Our target is 4a-hydroxytetrahydrobiopterin dehydratase from an uncultured Thiothrix species: MSESLVSSKALNKEVLAAALGQLPDWQIVSSNSPKYPSQQYQELYRSFKFESFEAAMGFMTQATPIISQLDHHLRWENNWRTVAVWLTTWDAGHQISSLDLELAKQLTLLYQKLS

Our starting binder is a nanobody of 126 residues: QVQLQESGGGLVMTGGSLRLSCAVSGRTSSIYITAWFRQAPGKEREFVSGMWLSFDVTYSADSVKDRFTISRDKTKNTVYLQMNSLKPEDTAVYYCAARNGLSFNDEDDPKPYKYWGQGTQVTVSS

The two are predicted to dock like this:
Amino acid sequence: MSESLVSSKALNKEVLAAALGQLPDWQIVSSNSPKYPSQQYQELYRSFKFESFEAAMGFMTQATPIISQLDHHLRWENNWRTVAVWLTTWDAGHQISSLDLELAKQLTLLYQKLS
Amino acid sequence: QVQLQESGGGLVMTGGSLRLSCAVSGRTSSIYITAWFRQAPGKEREFVSGMWLSFDVTYSADSVKDRFTISRDKTKNTVYLQMNSLKPEDTAVYYCAARNGLSFNDEDDPKPYKYWGQGTQVTVSS
Repeated sequence: MSESLVSSKALNKEVLAAALGQLPDWQIVSSNSPKYPSQQYQELYRSFKFESFEAAMGFMTQATPIISQLDHHLRWENNWRTVAVWLTTWDAGHQISSLDLELAKQLTLLYQKLS
Repeated sequence: QVQLQESGGGLVMTGGSLRLSCAVSGRTSSIYITAWFRQAPGKEREFVSGMWLSFDVTYSADSVKDRFTISRDKTKNTVYLQMNSLKPEDTAVYYCAARNGLSFNDEDDPKPYKYWGQGTQVTVSS
């Protein structure tokens, strides 16, 4: 009856969960929608720490072509030696999509390369 | 520009096995998912199995998940479909497909797949 819809959705959840398990330094943070308080927004979050302000800026500079290639928006904040990153898919109602996980992985790899 | 080339199809008896290969070439850096679809005569193309390449996470249609396994060789840019315990209803042209866009909950929909191979025939006889 609705087997294909349920299977498709369950499979997608399992795939996303398996991918997220490979990114242990990222966490899901939730918030209420300001317009519809019963709705939950979800974001992938990580704070990256660096030995200097210059290293933090270097990370953001080198991340820019990666972000542009994925053509996927993010929110981030530099505060001295840290860069905080929030990833979500705005057009999907601020839910986590496969592109959020792709970008999280590429930022993680960039950070590892620079460390 | 991404090119996909399937191989490994053929005639096999019920209960037999085949391994299909899909060689992926060109500008592959933006390919996120490689998948196998199949199409029997007079039927619509249906999803078989796929792999999310960045994470090596696999998924398969319920009808084949205990018999078919998708895998890859990163050094050769090749994705495989191991098909075991083949049945006559598995007879179809098998296509390798790849996509460079991701969206939510549509991994088994053929529409987002931008790149397609020419297909390889698999015939399972009684």

The site is mostly helical. One stretch of the target supplies L11, N12, V15, L16, A18, A19 and Q22, with S8 and L23 in loops at either end. Q69 and L70 add a second patch, and S98, L99, L101, E102, K105 and Q106 a third. The nanobody approaches with all three CDR loops, and its residues are numbered sequentially, not by an antibody scheme.

Every structure and outcome here is a computed prediction, not a measurement. Each design is made from the best one so far, which we call the working design, and is compared with it. Mutations always refer to the binder.

## Design 1: W52N

We begin in CDR2, where W52 lies against the target's V15, L16, A19, S98, L101 and E102 and also hydrogen-bonds to E102. W52N is predicted to be very harmful. The model no longer places the binder with confidence, probably because a small amide cannot cover the largely nonpolar surface under the indole ring.

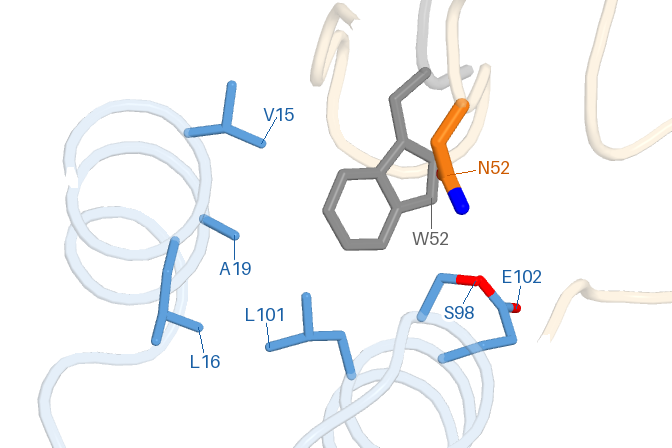
W52N with the target's V15, L16, A19, S98, L101 and E102, showing the old side chain in gray, the new one in orange and target residues in blue. Each close-up shows one of several predicted models, with close polar atoms joined by dashes; only those that persist from model to model count as bonds in the text.

## Design 2: W52I

W52I puts a branched hydrocarbon in place of the same tryptophan, which bridges the target's V15 and L101 helices. This design underperforms badly in silico, with no reliable binding arrangement. Hydrophobicity alone seems insufficient, since isoleucine lacks the ring's reach, flat face and hydrogen-bond donor.

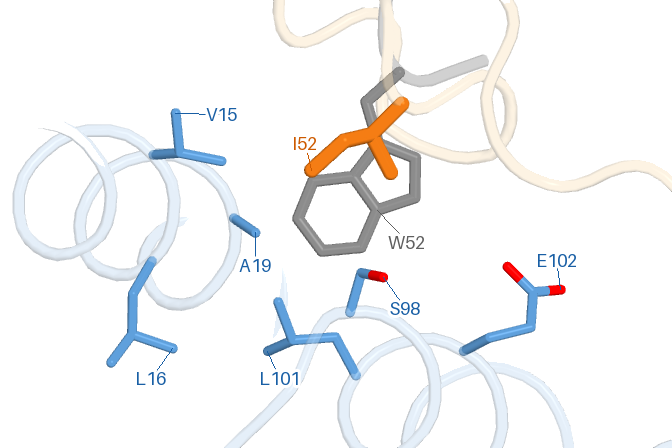
W52I beside the target's V15, L16, A19, S98, L101 and E102.

## Design 3: S54L+F55I

Binder S54 hydrogen-bonds to the target's E102 and, through a backbone bond, to K105. Its neighbor F55 rests on A19, Q22, L23, L101 and K105, with a backbone hydrogen bond to Q22. With S54L+F55I, the nanobody is predicted to bind far more weakly, and its placement becomes uncertain. The loss of either the hydroxyl or the ring could be responsible.

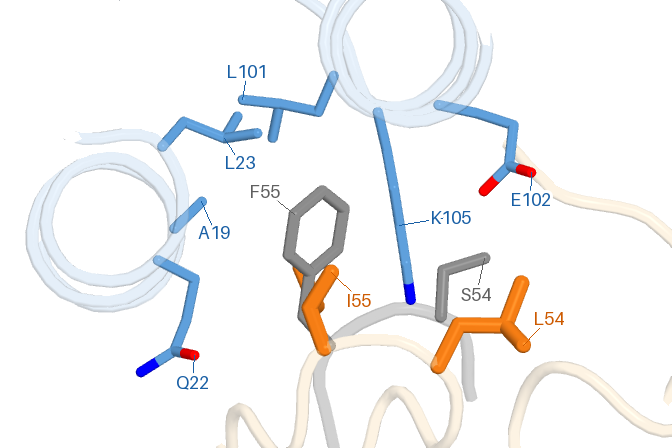
S54L+F55I with the target's A19, Q22, L23, L101, E102 and K105.

## Design 4: F55Y

F55Y adds just a hydroxyl to the ring that sits among the target's A19, Q22, L23, L101 and K105. The predicted harm is large, and no dependable complex emerges. Perhaps the ring's tip has no room for an oxygen, or no partner for it, though we have no trustworthy structure to check.

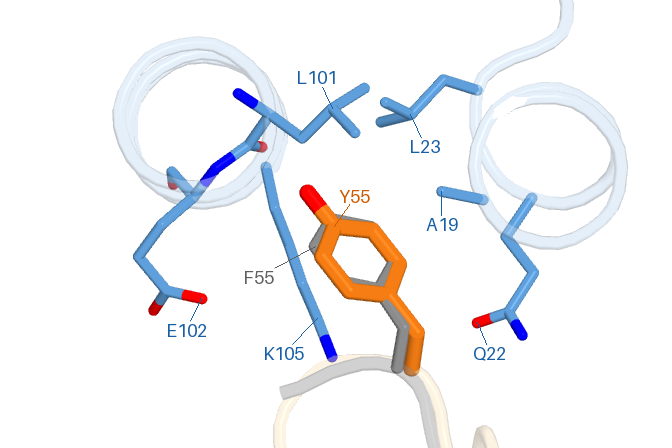
F55Y among the target's A19, Q22, L23, L101, E102 and K105.

## Design 5: L102N

In CDR3, the binder's L102 leans on the target's S98, L99 and E102. L102N plainly underperforms in silico. The asparagine only grazes L99, which suggests that a polar amide is a poor substitute for hydrocarbon on this patch.

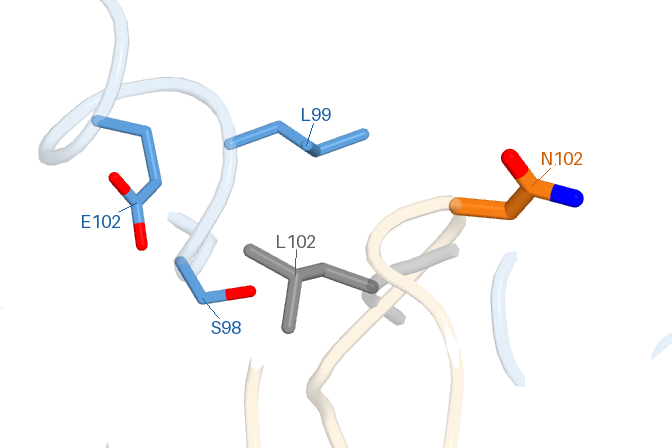
L102N next to the target's S98, L99 and E102.

## Design 6: F55R

F55R puts a long, charged side chain where phenylalanine meets the target's A19, Q22, L23, L101 and K105. Predicted binding is much weaker, and the model cannot settle on a docking position. Burying a charge beside leucines and near a lysine is probably costly. Taken with the tyrosine result, this points to a nonpolar pocket that is selective about its occupant.

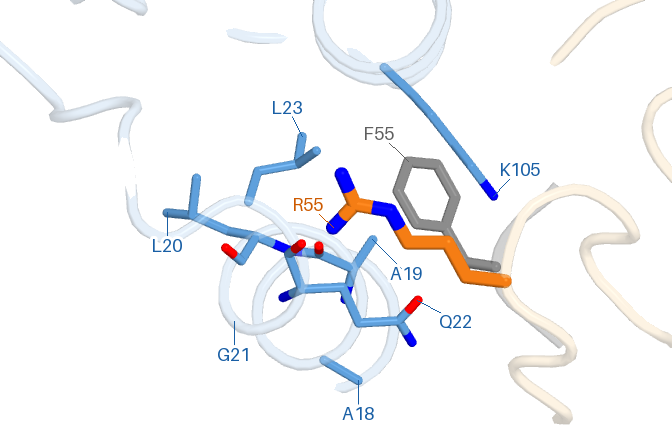
F55R laid onto the earlier design's pose, with the target's A18, A19, L20, G21, Q22, L23 and K105.

## Design 7: W52F+F104I

W52F+F104I changes the tryptophan that spans two helices and bonds to the target's E102, along with a CDR3 phenylalanine that only brushes I96 and S97. The pair is predicted to be harmful.

The binder shifts. F52 still meets the target's V15, S98 and L101 but gives up L16, A19 and E102, while I104 settles on A92 and Q95. Binder Y32 picks up the target's L99, and binder L102 leaves E102. An aromatic ring may do part of tryptophan's job, but we cannot divide the cost between the mutations.

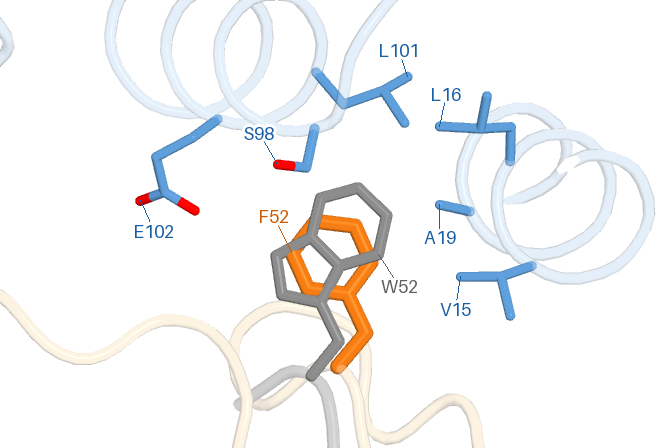
W52F with the target's V15, L16, A19, S98, L101 and E102.

## Design 8: Y59F+E107D

Binder Y59 covers the target's L11 and V15, and binder E107 makes glancing contact with N12. Y59F+E107D is predicted to be harmless, but brings no clear gain, so we keep the starting sequence. Although the binder moves, F59 holds L11 and V15, and D107 now rests on L11. The ring at 59 seems to do the packing without needing its hydroxyl.

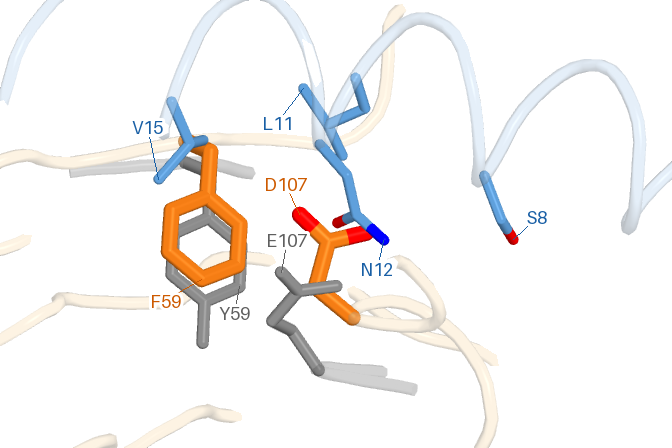
Y59F+E107D near the target's S8, L11, N12 and V15.

## Design 9: L102P+N105D

L102P+N105D alters two CDR3 residues: the leucine on the target's S98, L99 and E102, and the asparagine against N12. This combination outperforms the start in silico and becomes the working design.

P102 keeps the leucine's partners and adds a backbone hydrogen bond to S98, while D105 lightly touches K9 and N12. In CDR1, S29 gains a backbone hydrogen bond to the target's Q69, and Y32 bonds to Q69 too. Binder S54 trades its bond with K105 for one with Q106. Proline may steady the loop, and aspartate may suit the nearby lysine, but neither mutation can take the credit alone.

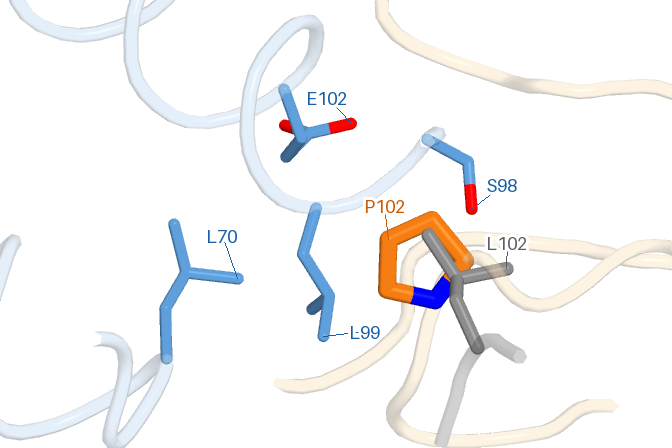
L102P with the target's L70, S98, L99 and E102.

## Design 10: Y32L+Y59F

Binder Y32 now bonds to the target's Q69 and lies against L70 and E102, while Y59 sits over L11 and V15. For Y32L+Y59F, the prediction is far weaker binding.

L32 retains only E102, and F59 only V15. As the binder shifts, it loses the hydrogen bonds from S29 to Q69, S54 to Q106 and P102 to S98. New backbone bonds from S54 to K105 and S103 to S98, and F104 packing on the target's T89, apparently do not compensate. Y32L is the likelier cause, because Y59F was tolerated earlier, although in a different background.

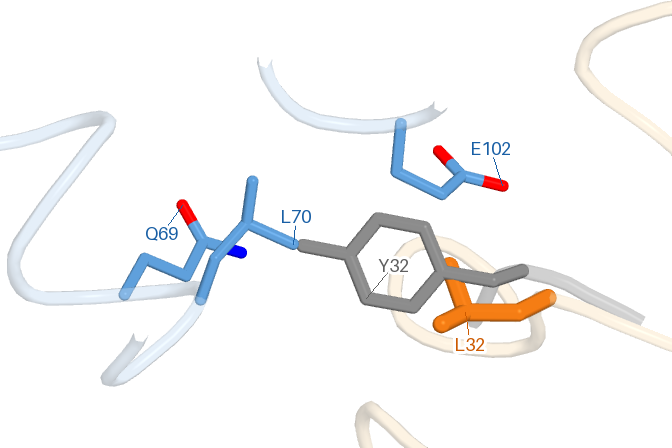
Y32L beside the target's Q69, L70 and E102.

## Design 11: P102N

P102N replaces the proline that contacts the target's S98, L99 and E102 and makes a backbone bond to S98. The mutation is predicted to be harmful. Once again, asparagine hardly reaches L99. Binder Y59 also leaves V15, and F104 loses a backbone hydrogen bond to N12, so position 102 may help seat the binder beyond its own patch.

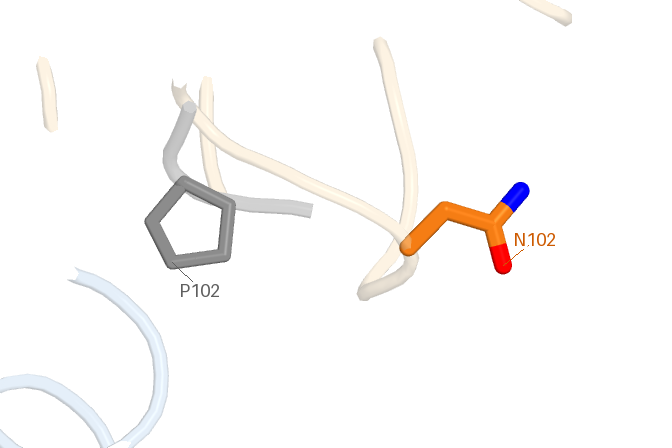
P102N, with the old binder laid onto the new pose and no target residue close enough to be drawn.

## Design 12: V57I

Back in CDR2, V57 touches the target's V15 and A18, and V57I lengthens it by one carbon. The result is predicted to bind more tightly, so this mutation joins L102P+N105D in the working design. I57 keeps both contacts and reaches A19. The small alanines likely leave room that the extra carbon fills, while the side chain stays nonpolar and beta-branched.

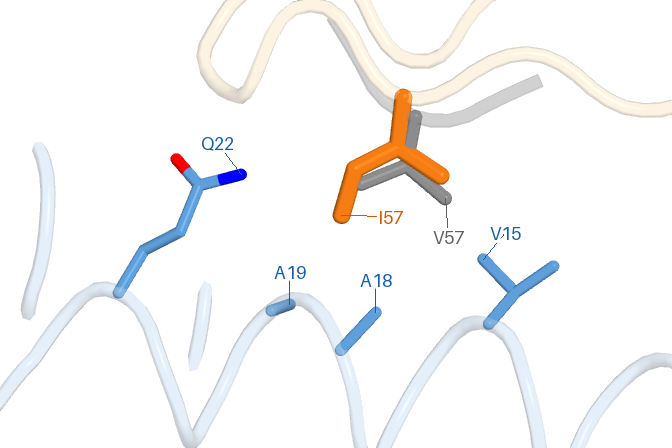
V57I against the target's V15, A18, A19 and Q22.

## Design 13: S29P

Binder S29 makes a backbone hydrogen bond to the target's Q69. In silico, S29P underperforms the working design. The bond survives with proline, so the contacts do not explain the decline. One possibility is that the ring constrains CDR1 unfavorably.

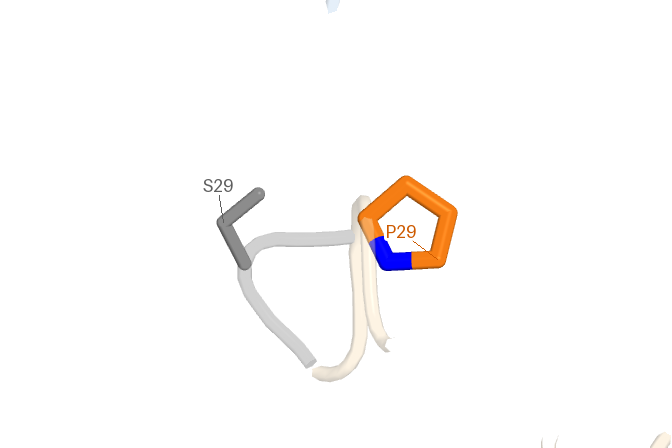
S29P, with no target residue close enough to be drawn.

## Design 14: D105Y

The binder's D105 sits at the rim, only skimming the target's S8 and N12. D105Y is predicted to do serious harm. The tyrosine finds no lasting partner, and S29 loses its bond to the target's Q69. Such light contacts hardly account for so large an effect. A small polar residue may support the loop's shape, or the negative charge may favor the target's K9.

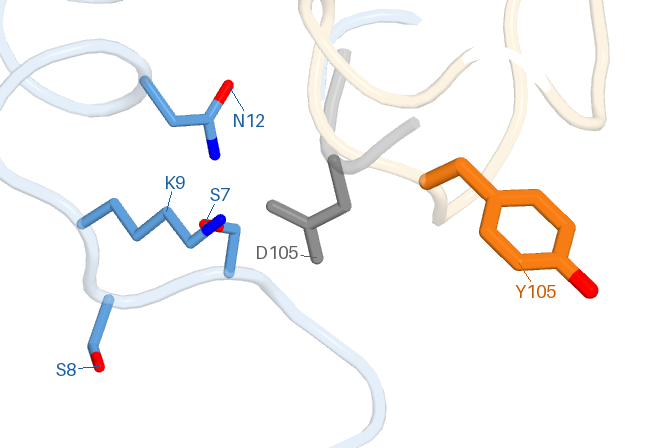
D105Y near the target's S7, S8, K9 and N12.

## Design 15: P102I

In the working design, P102 nestles against the target's L70, L99 and E102, with its backbone bond to S98. P102I is predicted to weaken binding. Isoleucine keeps that bond and packs against S98, L99 and E102, but L70 drops away, as does the bond from binder S29 to Q69. Since isoleucine is also nonpolar, proline's compact shape or backbone restraint is probably what sets it apart.

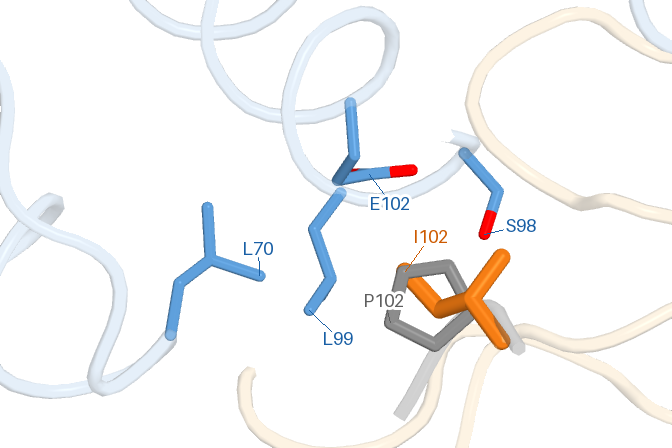
P102I with the target's L70, S98, L99 and E102.

## Design 16: S30N+E107R

S30N+E107R changes two peripheral binder residues: S30 just reaches the target's Q69, and E107 just reaches N12. Together they underperform in silico. N30 sits more fully against Q69, and R107 remains in slight contact with N12, so no lost contact explains the result. Reversing the charge near the target's K9 could be unfavorable, but that mutation is not tested alone.

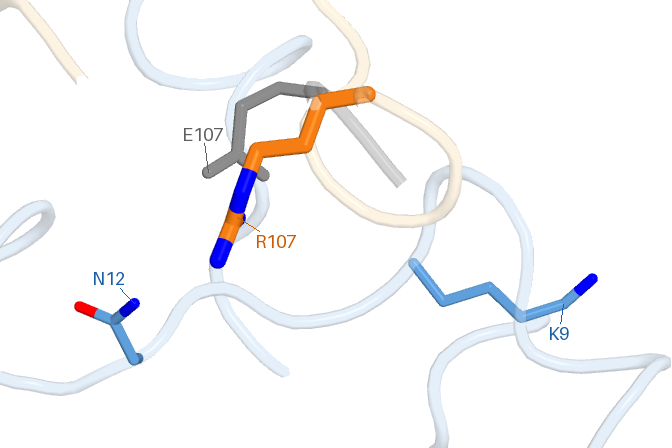
E107R near the target's K9 and N12.

## Design 17: W52S

Binder W52 still covers the target's V15, L16, A19, S98, L101 and E102 and bonds to E102. With W52S, predicted binding falls sharply, and there is no credible docked structure. Serine presumably leaves most of that surface uncovered, and the gains elsewhere cannot make up for it.

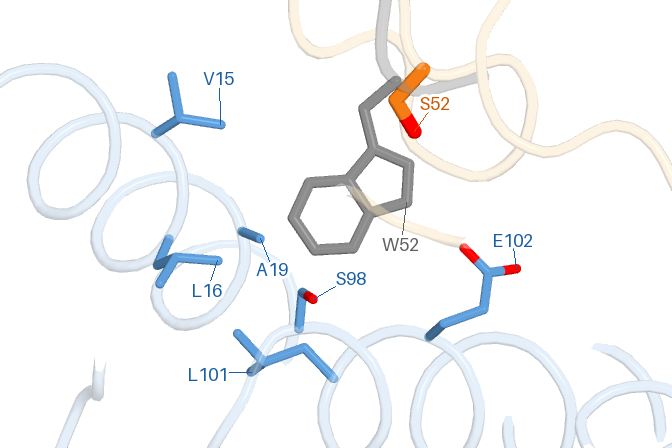
W52S laid onto the earlier design's pose, with the target's V15, L16, A19, S98, L101 and E102.

## What the predictions favor

The best design overall carries V57I+L102P+N105D: QVQLQESGGGLVMTGGSLRLSCAVSGRTSSIYITAWFRQAPGKEREFVSGMWLSFDITYSADSVKDRFTISRDKTKNTVYLQMNSLKPEDTAVYYCAARNGPSFDDEDDPKPYKYWGQGTQVTVSS

It far outperforms the start in silico, and its interface is modelled with confidence. In that model, binder R27 joins S29 and Y32 in bonding to the target's Q69, and F104 lies against N12, V15 and S98, with a backbone bond to N12.

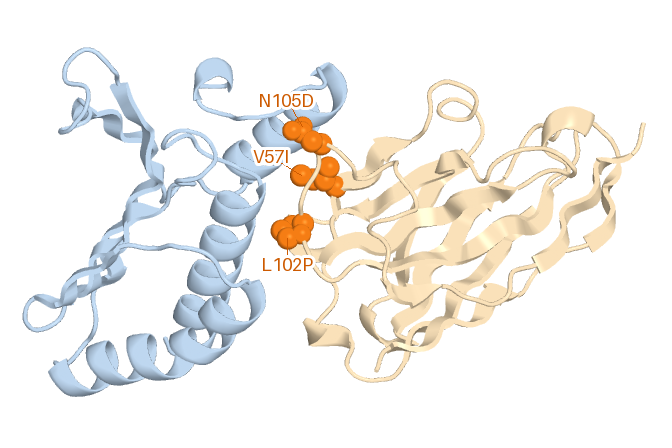
The whole final complex, with the target in pale blue, the binder in pale orange and the side chains that differ from the start as orange spheres.

At the center, the predictions favor tryptophan at binder position 52, spanning the target's V15, L16, A19 and L101 and bonding to E102. Beside it, they favor phenylalanine at 55, against L23 and L101. Isoleucine at 57 suits the shallow surface of V15, A18 and A19, and an aromatic ring at 59 covers V15. Proline at 102 fits against L70 and L99, and does better than isoleucine or asparagine.

Around this core, the favored design offers polar partners: tyrosine at 32 and the CDR1 backbone for the target's Q69, serine at 54 for E102 and Q106, and a small aspartate at 105 near N12. The individual value of these side chains is less certain, as much of the evidence comes from paired mutations.

The predictions argue against shrinking W52, adding a hydroxyl or a charge at 55, placing proline at 29, or putting a bulky ring at 105. In the models, this target wants a closely fitted aromatic core, compact nonpolar residues beside it and hydrogen bonds around the rim.